Student: A tryptophan stands out in one loop of this site, between a leucine and an asparagine. It belongs to a TNFR-Cys domain-containing protein from Fundulus heteroclitus.

The target is DDRLLFLLLSVRSWLAHGITAPPTYEHTDPLTGRTVQCDRCPPGTFLRASCSSVTKSDCAPCPKGSFTELWNYIGQCLRCGICGRNQVVKKECSADSDRQCECIQGYFYRQDYDMCVRHSECPSGYGVLTRGTTTHLNPQSISSH

The starting minibinder is MKRRYLAFESNGEFFIIQDGKLYRVFKDDKGEALIEPYEGEVKIPEDEPRYIYDSQEEFLKQQ

In silico complex, binder last:
Amino acid sequence: DDRLLFLLLSVRSWLAHGITAPPTYEHTDPLTGRTVQCDRCPPGTFLRASCSSVTKSDCAPCPKGSFTELWNYIGQCLRCGICGRNQVVKKECSADSDRQCECIQGYFYRQDYDMCVRHSECPSGYGVLTRGTTTHLNPQSISSH
Amino acid sequence: MKRRYLAFESNGEFFIIQDGKLYRVFKDDKGEALIEPYEGEVKIPEDEPRYIYDSQEEFLKQQ
């Protein structure tokens, strides 16, 4: 029956993808000197204790304010980033995903400054704004030298 | 970003330093991206490059 076979193959394929063995790392038991293959911790967790011949890796959830996005055996999670100047949160930090930020409207990211800066929409006519009537807040008056 | 990584490439591998800890980021032979502690020595490029990323996802996109 072609329909039943297709369904069975589809289920097996889905299960194989969902049950893929975790990547591993090598751990040397300090008491015996023997090495074992331990499972890495999935995203959203970190390694609290390595496996042994009789125990599995102890993967603990990341505390609030921290995350891991990758399979790992690191001893603590990474701290969530905070959006910088002229940025808004695109996606909040979760245990398995760092906070994602984007520039506010009218700004674009400059890698050389590592910040969002305003698009240049300066028509030549701003020289017309002659103006001493246009008192910009001087950034230098905010920053001490 | 106040919690940015200090990230750099050395000998074709990528490293991250945060909170005084050194990590290696790489892809395994199945293409899975992994992060792990690194206990070896690594030379941080003196002239740069250092990369500041908003997230690990952005760092991996730069690979």

Tutor: That is the target's W71, and the binder's fourth strand runs alongside it. Every structure and binding effect here is a computed prediction, not an experimental finding.

Student: Is the M1→H/A33→Y/I35→L variant worth synthesizing for tighter binding?

Tutor: Probably not; predicted binding is about unchanged. Binder L35 keeps isoleucine's backbone hydrogen bond with target W71 and adds contacts with I74 and R40, while Y33 settles against target L70. But the pose shifts, and binder positions 1 and 5 lose target I82 and L78, respectively. Gains and losses may cancel.

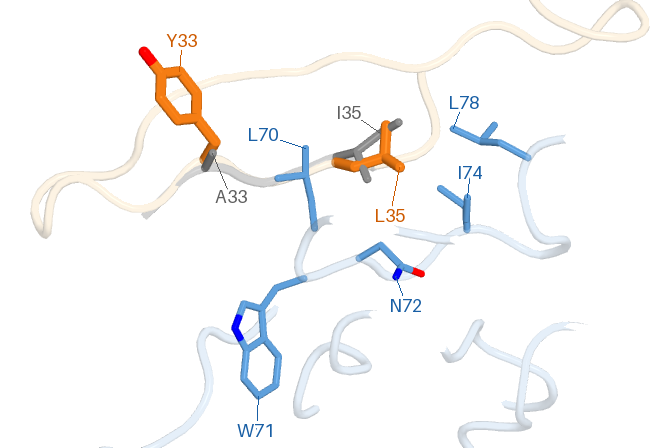
I35→L and A33→Y near target L70, W71 and I74, with old side chains gray, new ones orange and target residues blue. Throughout, dashed lines are the polar contacts of just the one model drawn; the discussion ignores those that don't recur across predictions.

Student: Claim: D19→A/I35→V/E36→R binds better than the incumbent, the best design so far. Agree?

Tutor: Disagree; it is predicted to be far worse, with no reliable placement. Binder E36 forms a salt bridge with target R40, so arginine there could bring repulsion. Valine also shortens the side chain facing target L70, and alanine removes an acid near target R79. Their shares cannot be separated.

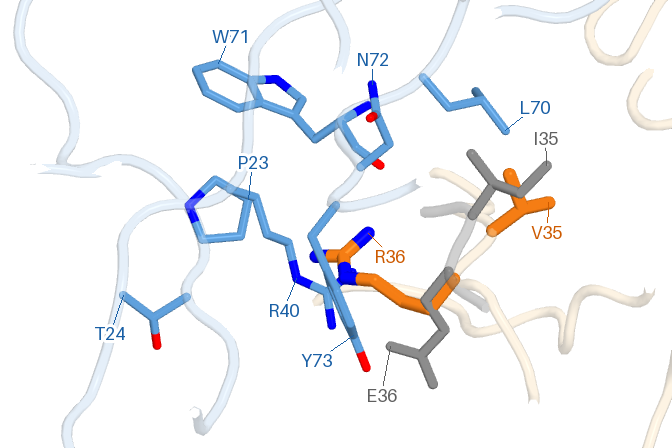
I35→V and E36→R laid onto the incumbent's pose, near target R40, L70 and Y73.

Student: What's R3→K/I35→L/Q56→F likely to do to binding?

Tutor: Likely nothing much. In a shifted pose, binder K3 only grazes target R79, easing arginine's like-charge encounter. L35 again reaches target I74, and helix residue F56 covers target E69 and L70 as glutamine does. Leucine seems an acceptable stand-in at 35.

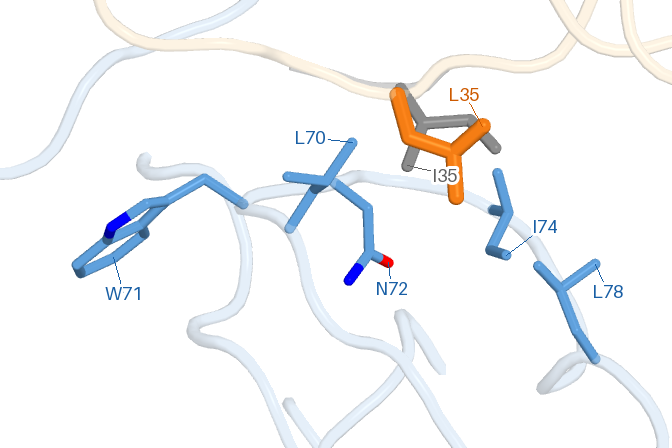
I35→L beside target L70, W71, N72 and I74.

Student: Is K21→Y/D28→S/P37→I expected to enhance or reduce affinity?

Tutor: It is expected to reduce it greatly. Binder P37 rests against target Y73 and I74, whereas isoleucine keeps only I74. Y21 loses lysine's contact with target Q76, and S28 makes no lasting contact. The binder also moves, so the damage may extend beyond these side chains.

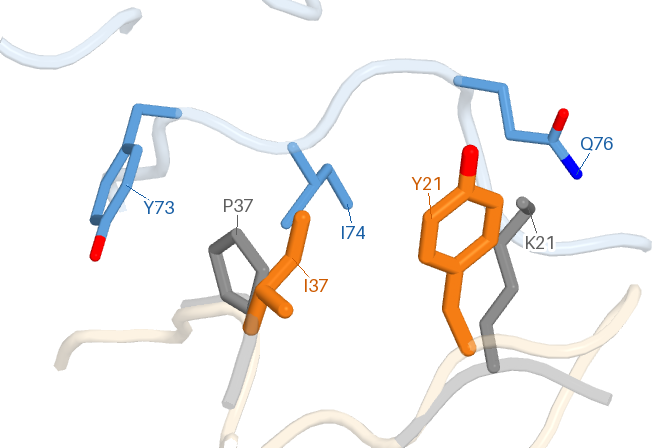
P37→I and K21→Y near target Y73, I74 and Q76.

Student: What would you expect from R4→L/Q18→K?

Tutor: Expect much weaker binding. Leucine cannot keep binder R4's salt bridge with target D114. K18 retains the hydrogen bond to target R79's backbone and adds F67, but places a charge against hydrophobic residues. Either could be costly, and the pose shifts too.

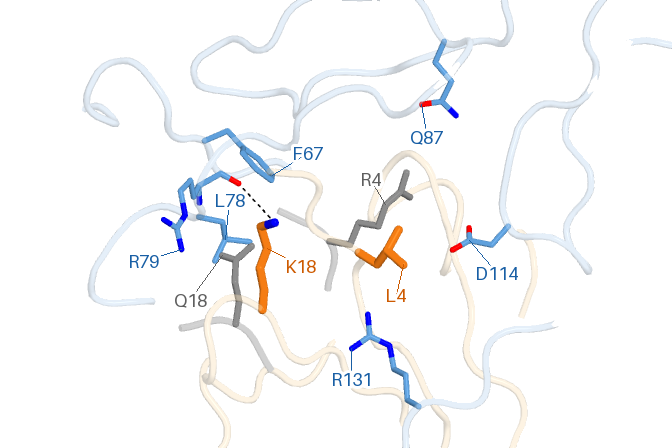
Q18→K and R4→L near target F67, L78, R79 and D114.

Student: Is K2→P/D54→N an upgrade or a downgrade?

Tutor: Neither; the prediction is a sideways move. Proline gives up binder K2's faint touch on target I82. N54 skims target D98 and R99 as aspartate does, plus Q87 and C101. Such glancing contacts probably contribute little.

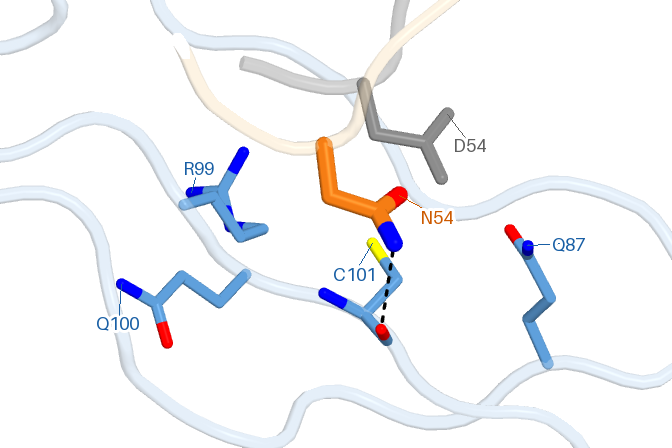
D54→N near target Q87, R99 and C101.

Student: Would Q18→M/A33→F/I35→Y be worth making?

Tutor: No, it probably binds far worse, and no dependable complex emerges. Methionine cannot reproduce binder Q18's side-chain hydrogen bond to target R79's backbone. Tyrosine at 35 may crowd target L70 and N72. A ring at 33 is tolerated in an earlier candidate, so bulk there is a less obvious suspect.

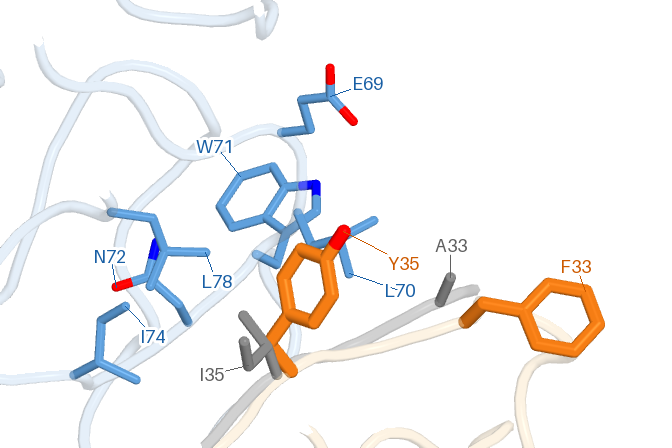
I35→Y and A33→F laid onto the incumbent's pose, near target L70, W71 and N72.

Student: Claim: I35→Q/P37→H/L60→F beats the incumbent. Agree or disagree?

Tutor: Disagree; it is predicted to fare far worse, with its position uncertain. Binder I35 and L60 both touch target L70, and P37 meets Y73 and I74. Polar replacements at 35 and 37 plausibly suit this largely greasy surface poorly.

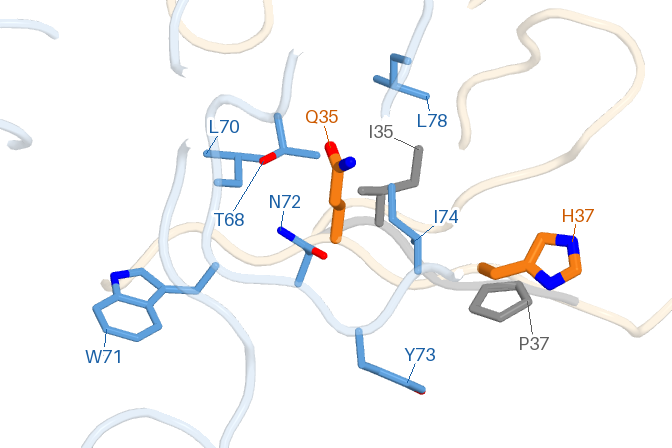
I35→Q and P37→H near target L70, Y73 and I74.

Student: What is Y5→L/E32→A likely to do?

Tutor: Likely very little. Binder Y5 lies against target F67 and L78, while leucine just brushes L78. Alanine loses binder E32's contact with target W71. The pose adjusts, and neither original side chain appears essential.

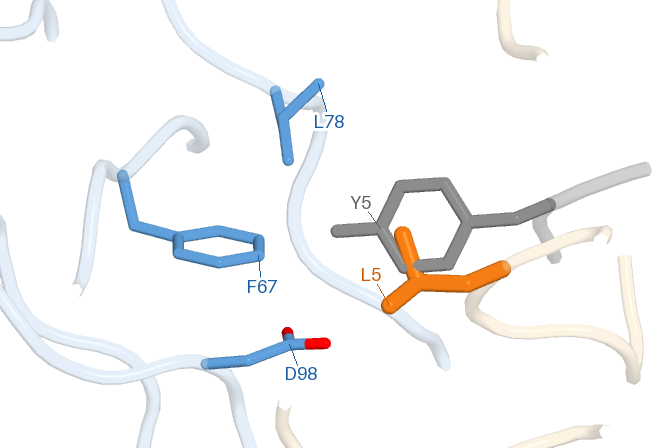
Y5→L near target F67 and L78.

Student: Should Y5→F/L34→K/Q56→L raise or lower affinity?

Tutor: It is expected to lower it sharply, leaving no convincing binding mode. Binder L34 sits against target P23 and R40, so lysine would put one positive charge beside another. That is my main suspect, since positions 5 and 56 accept other replacements, but it is not isolated.

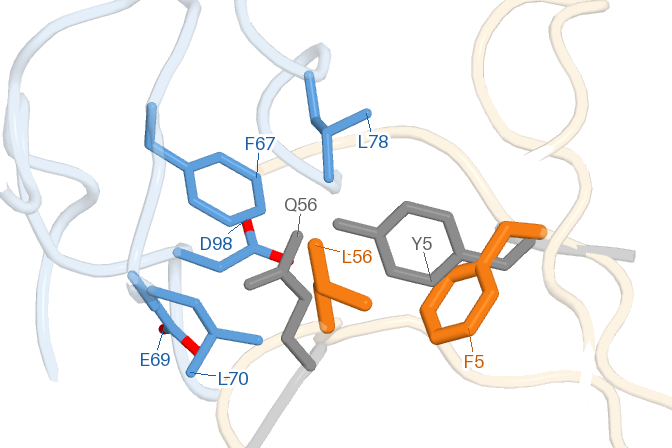
Q56→L and Y5→F laid onto the incumbent's pose, near target F67, E69, L70 and L78.

Student: What would you expect if E32→D/A33→F/E36→R were tested?

Tutor: Expect far weaker binding; the model cannot place it with confidence. Again arginine replaces the binder acid paired with target R40. The shorter D32 and larger F33 also alter the strand beside target W71, so charge reversal is a plausible cause rather than a proven one.

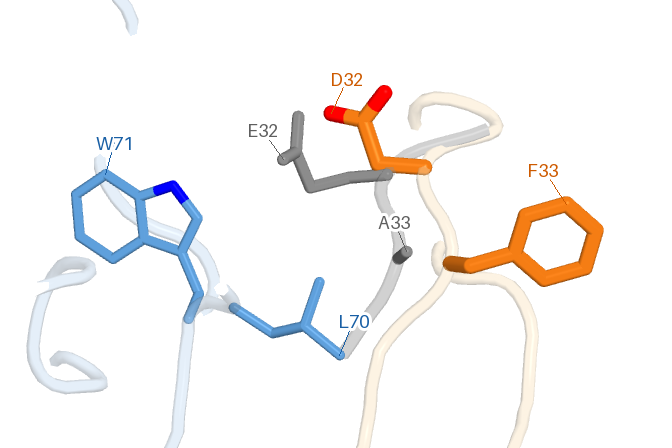
A33→F and E32→D laid onto the incumbent's pose, near target L70 and W71.

Student: For binding, is M1→Q/R4→K/P37→N an upgrade?

Tutor: A large predicted downgrade. Binder K4 preserves the salt bridge with target D114, but Q1 scarcely reaches target I82. N37 trades proline's contact with Y73 for a hydrogen bond to that target residue's backbone, and the pose moves. A polar bond may be poor compensation for proline's snug, rigid ring.

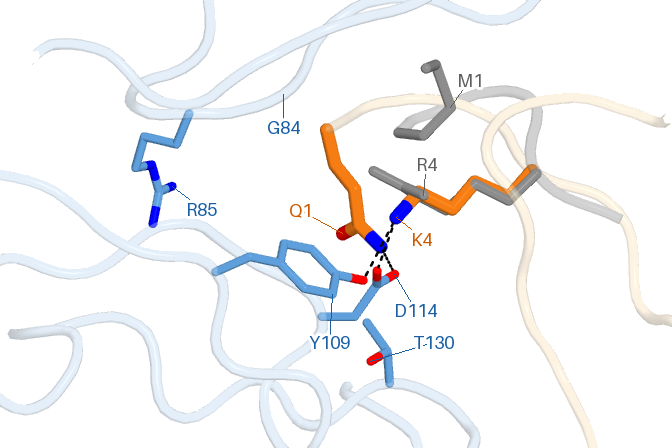
M1→Q and R4→K near target G84, R85 and D114, with the old binder laid onto the new pose.

Student: Is Y5→K/Y23→R/L60→F worth synthesizing?

Tutor: Probably not; computed binding stays about level. In a shifted pose, binder K5 leaves target F67 and L78 for a salt bridge with D98. R23 exchanges target I74 and L78 for a hydrogen bond to Q76's backbone, and F60 loses target L70. Polar gains may offset the lost hydrophobic contacts.

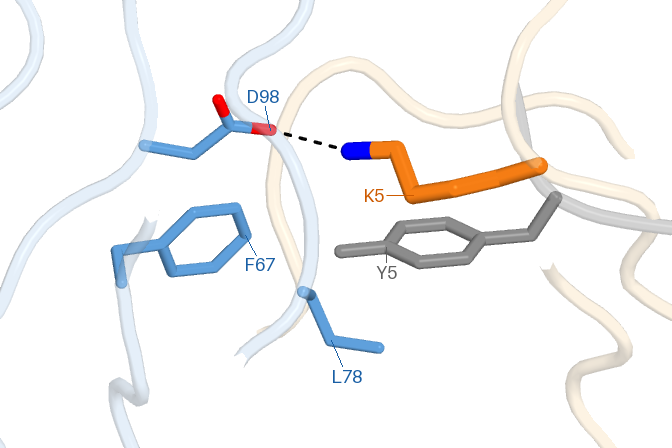
Y5→K near target F67, L78 and D98.

Student: Claim: R3→K/Q56→M/E57→R is a better binder than the incumbent. Agree?

Tutor: Agree, it is predicted to bind better, and it becomes the incumbent. Binder K3 forms a salt bridge with target D98, replacing arginine's like-charge contact with R79. On the helix, M56 adds target F67 and a backbone hydrogen bond to E69, while R57 puts a positive side chain against that glutamate. Better charge matching may help, though R3→K also appears in an unimproved candidate.

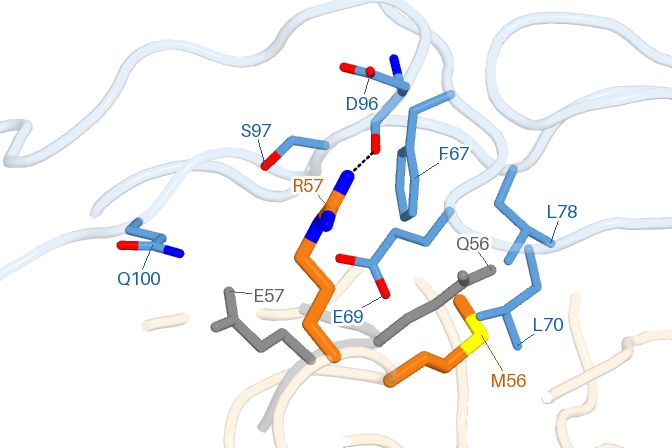
Q56→M and E57→R near target F67, E69 and L70.

Student: What's E9→I/Y51→Q likely to do to this new incumbent?

Tutor: Likely enhance binding, so both replacements are carried forward too. Neither position has steady contact with the target before or after, so direct contacts don't explain it. Elsewhere, binder M1, R4 and I16 gain contacts with target I82, R79 and L78, respectively, while K21 loses Q76 and M56 loses its hydrogen bond. An indirect effect through the fold is possible.

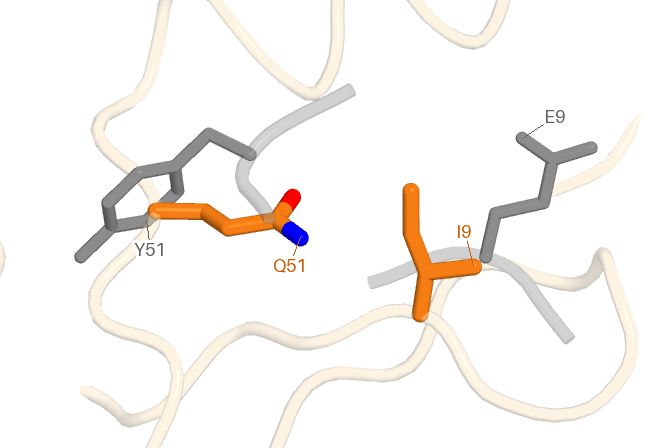
Y51→Q and E9→I, with no target residue close enough to be drawn.

Student: Is I17→L/E32→R expected to be affinity-enhancing or affinity-reducing?

Tutor: Expected to be reducing. Binder R32 leaves target W71 for P23 and the backbone of A21. Position 17 stays off the interface, but neighbouring Q18 loses its hydrogen bonds with target Q76, and binder Y5 loses L78. Those indirect losses may matter more, since an earlier candidate with alanine at 32 gives up W71 without evident cost.

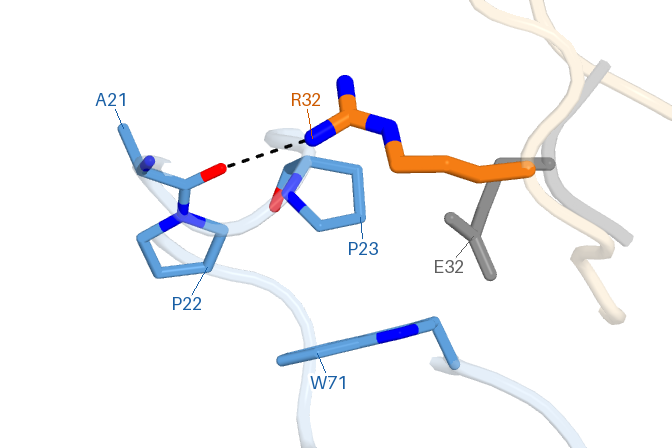
E32→R near target A21, P23 and W71.

Student: What would you expect from K2→E/E36→R/E58→D?

Tutor: Expect much weaker binding, with no trustworthy pose. Binder K2 bonds to target I82 through its backbone, which glutamate could also do, and E58 has no steady contact. That points again to reversing the charge facing target R40.

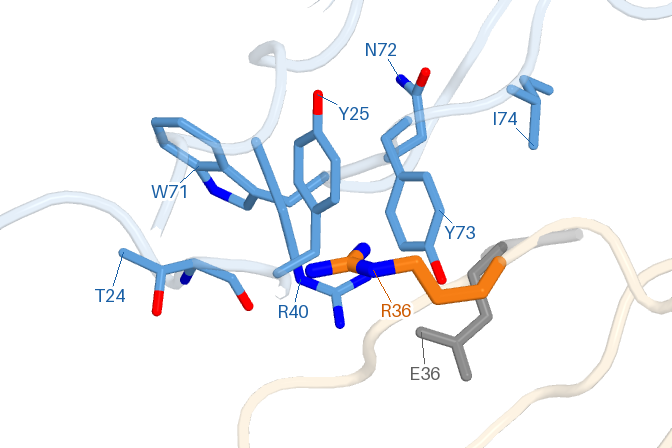
E36→R laid onto the incumbent's pose, near target R40 and Y73.

Student: Is I16→P/P37→R an upgrade or a downgrade?

Tutor: A steep downgrade, by prediction. Proline at 16 loses target L78 and may distort the binder's second strand, since it lacks a backbone NH. R37 loses target Y73 and hardly meets I74. As the pose shifts, binder R4 pairs with target D114, but M1 loses G81, I82 and Q87.

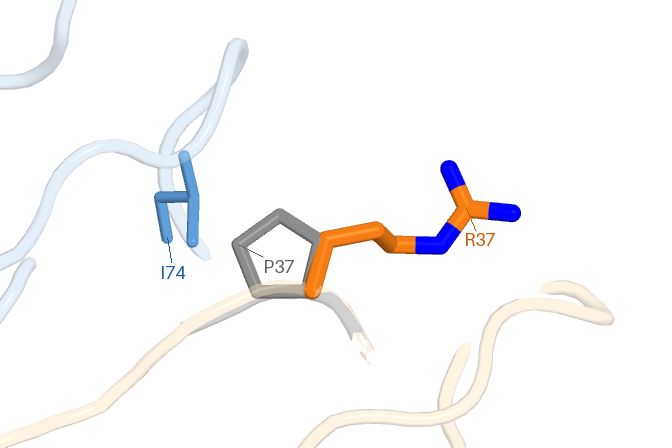
P37→R near target I74, with the old binder laid onto the new pose.

Student: Which design comes out best overall?

Tutor: The one carrying R3→K/E9→I/Y51→Q/Q56→M/E57→R, predicted to bind better than the start, with a confidently modelled interface.

Its sequence is MKKRYLAFISNGEFFIIQDGKLYRVFKDDKGEALIEPYEGEVKIPEDEPRQIYDSMREFLKQQ

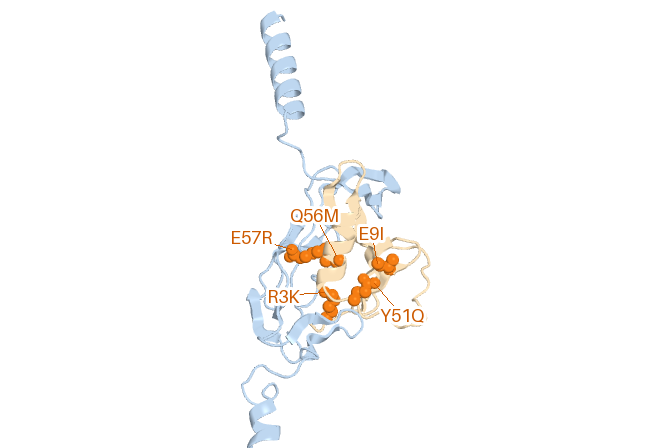
The final complex, with the target pale blue, the binder pale orange and side chains that differ from the start as orange spheres.

Student: So what does this target want from a binder?

Tutor: The predictions favor keeping the fourth strand's pattern: hydrophobic L34 against target P23 and R40, isoleucine or leucine at 35 with its backbone bonded to W71, acidic E36 paired with R40, and P37 against Y73 and I74.

Around target L78, the best model uses binder Y5, I16 and Y23, though 5 and 23 tolerate change. Binder Q18 hydrogen-bonds along target Q76 to R79, D19 pairs with R79, and M1 and K2 hold I82. On the helix, the predictions favor methionine at 56 together with arginine at 57, which pairs with target E69 in that model.

They argue against arginine at 36 and replacing P37, and more tentatively against lysine at 34, changing Q18, proline at 16, or a smaller, polar or aromatic residue at 35. Every candidate combines replacements, so each single-position preference remains an inference.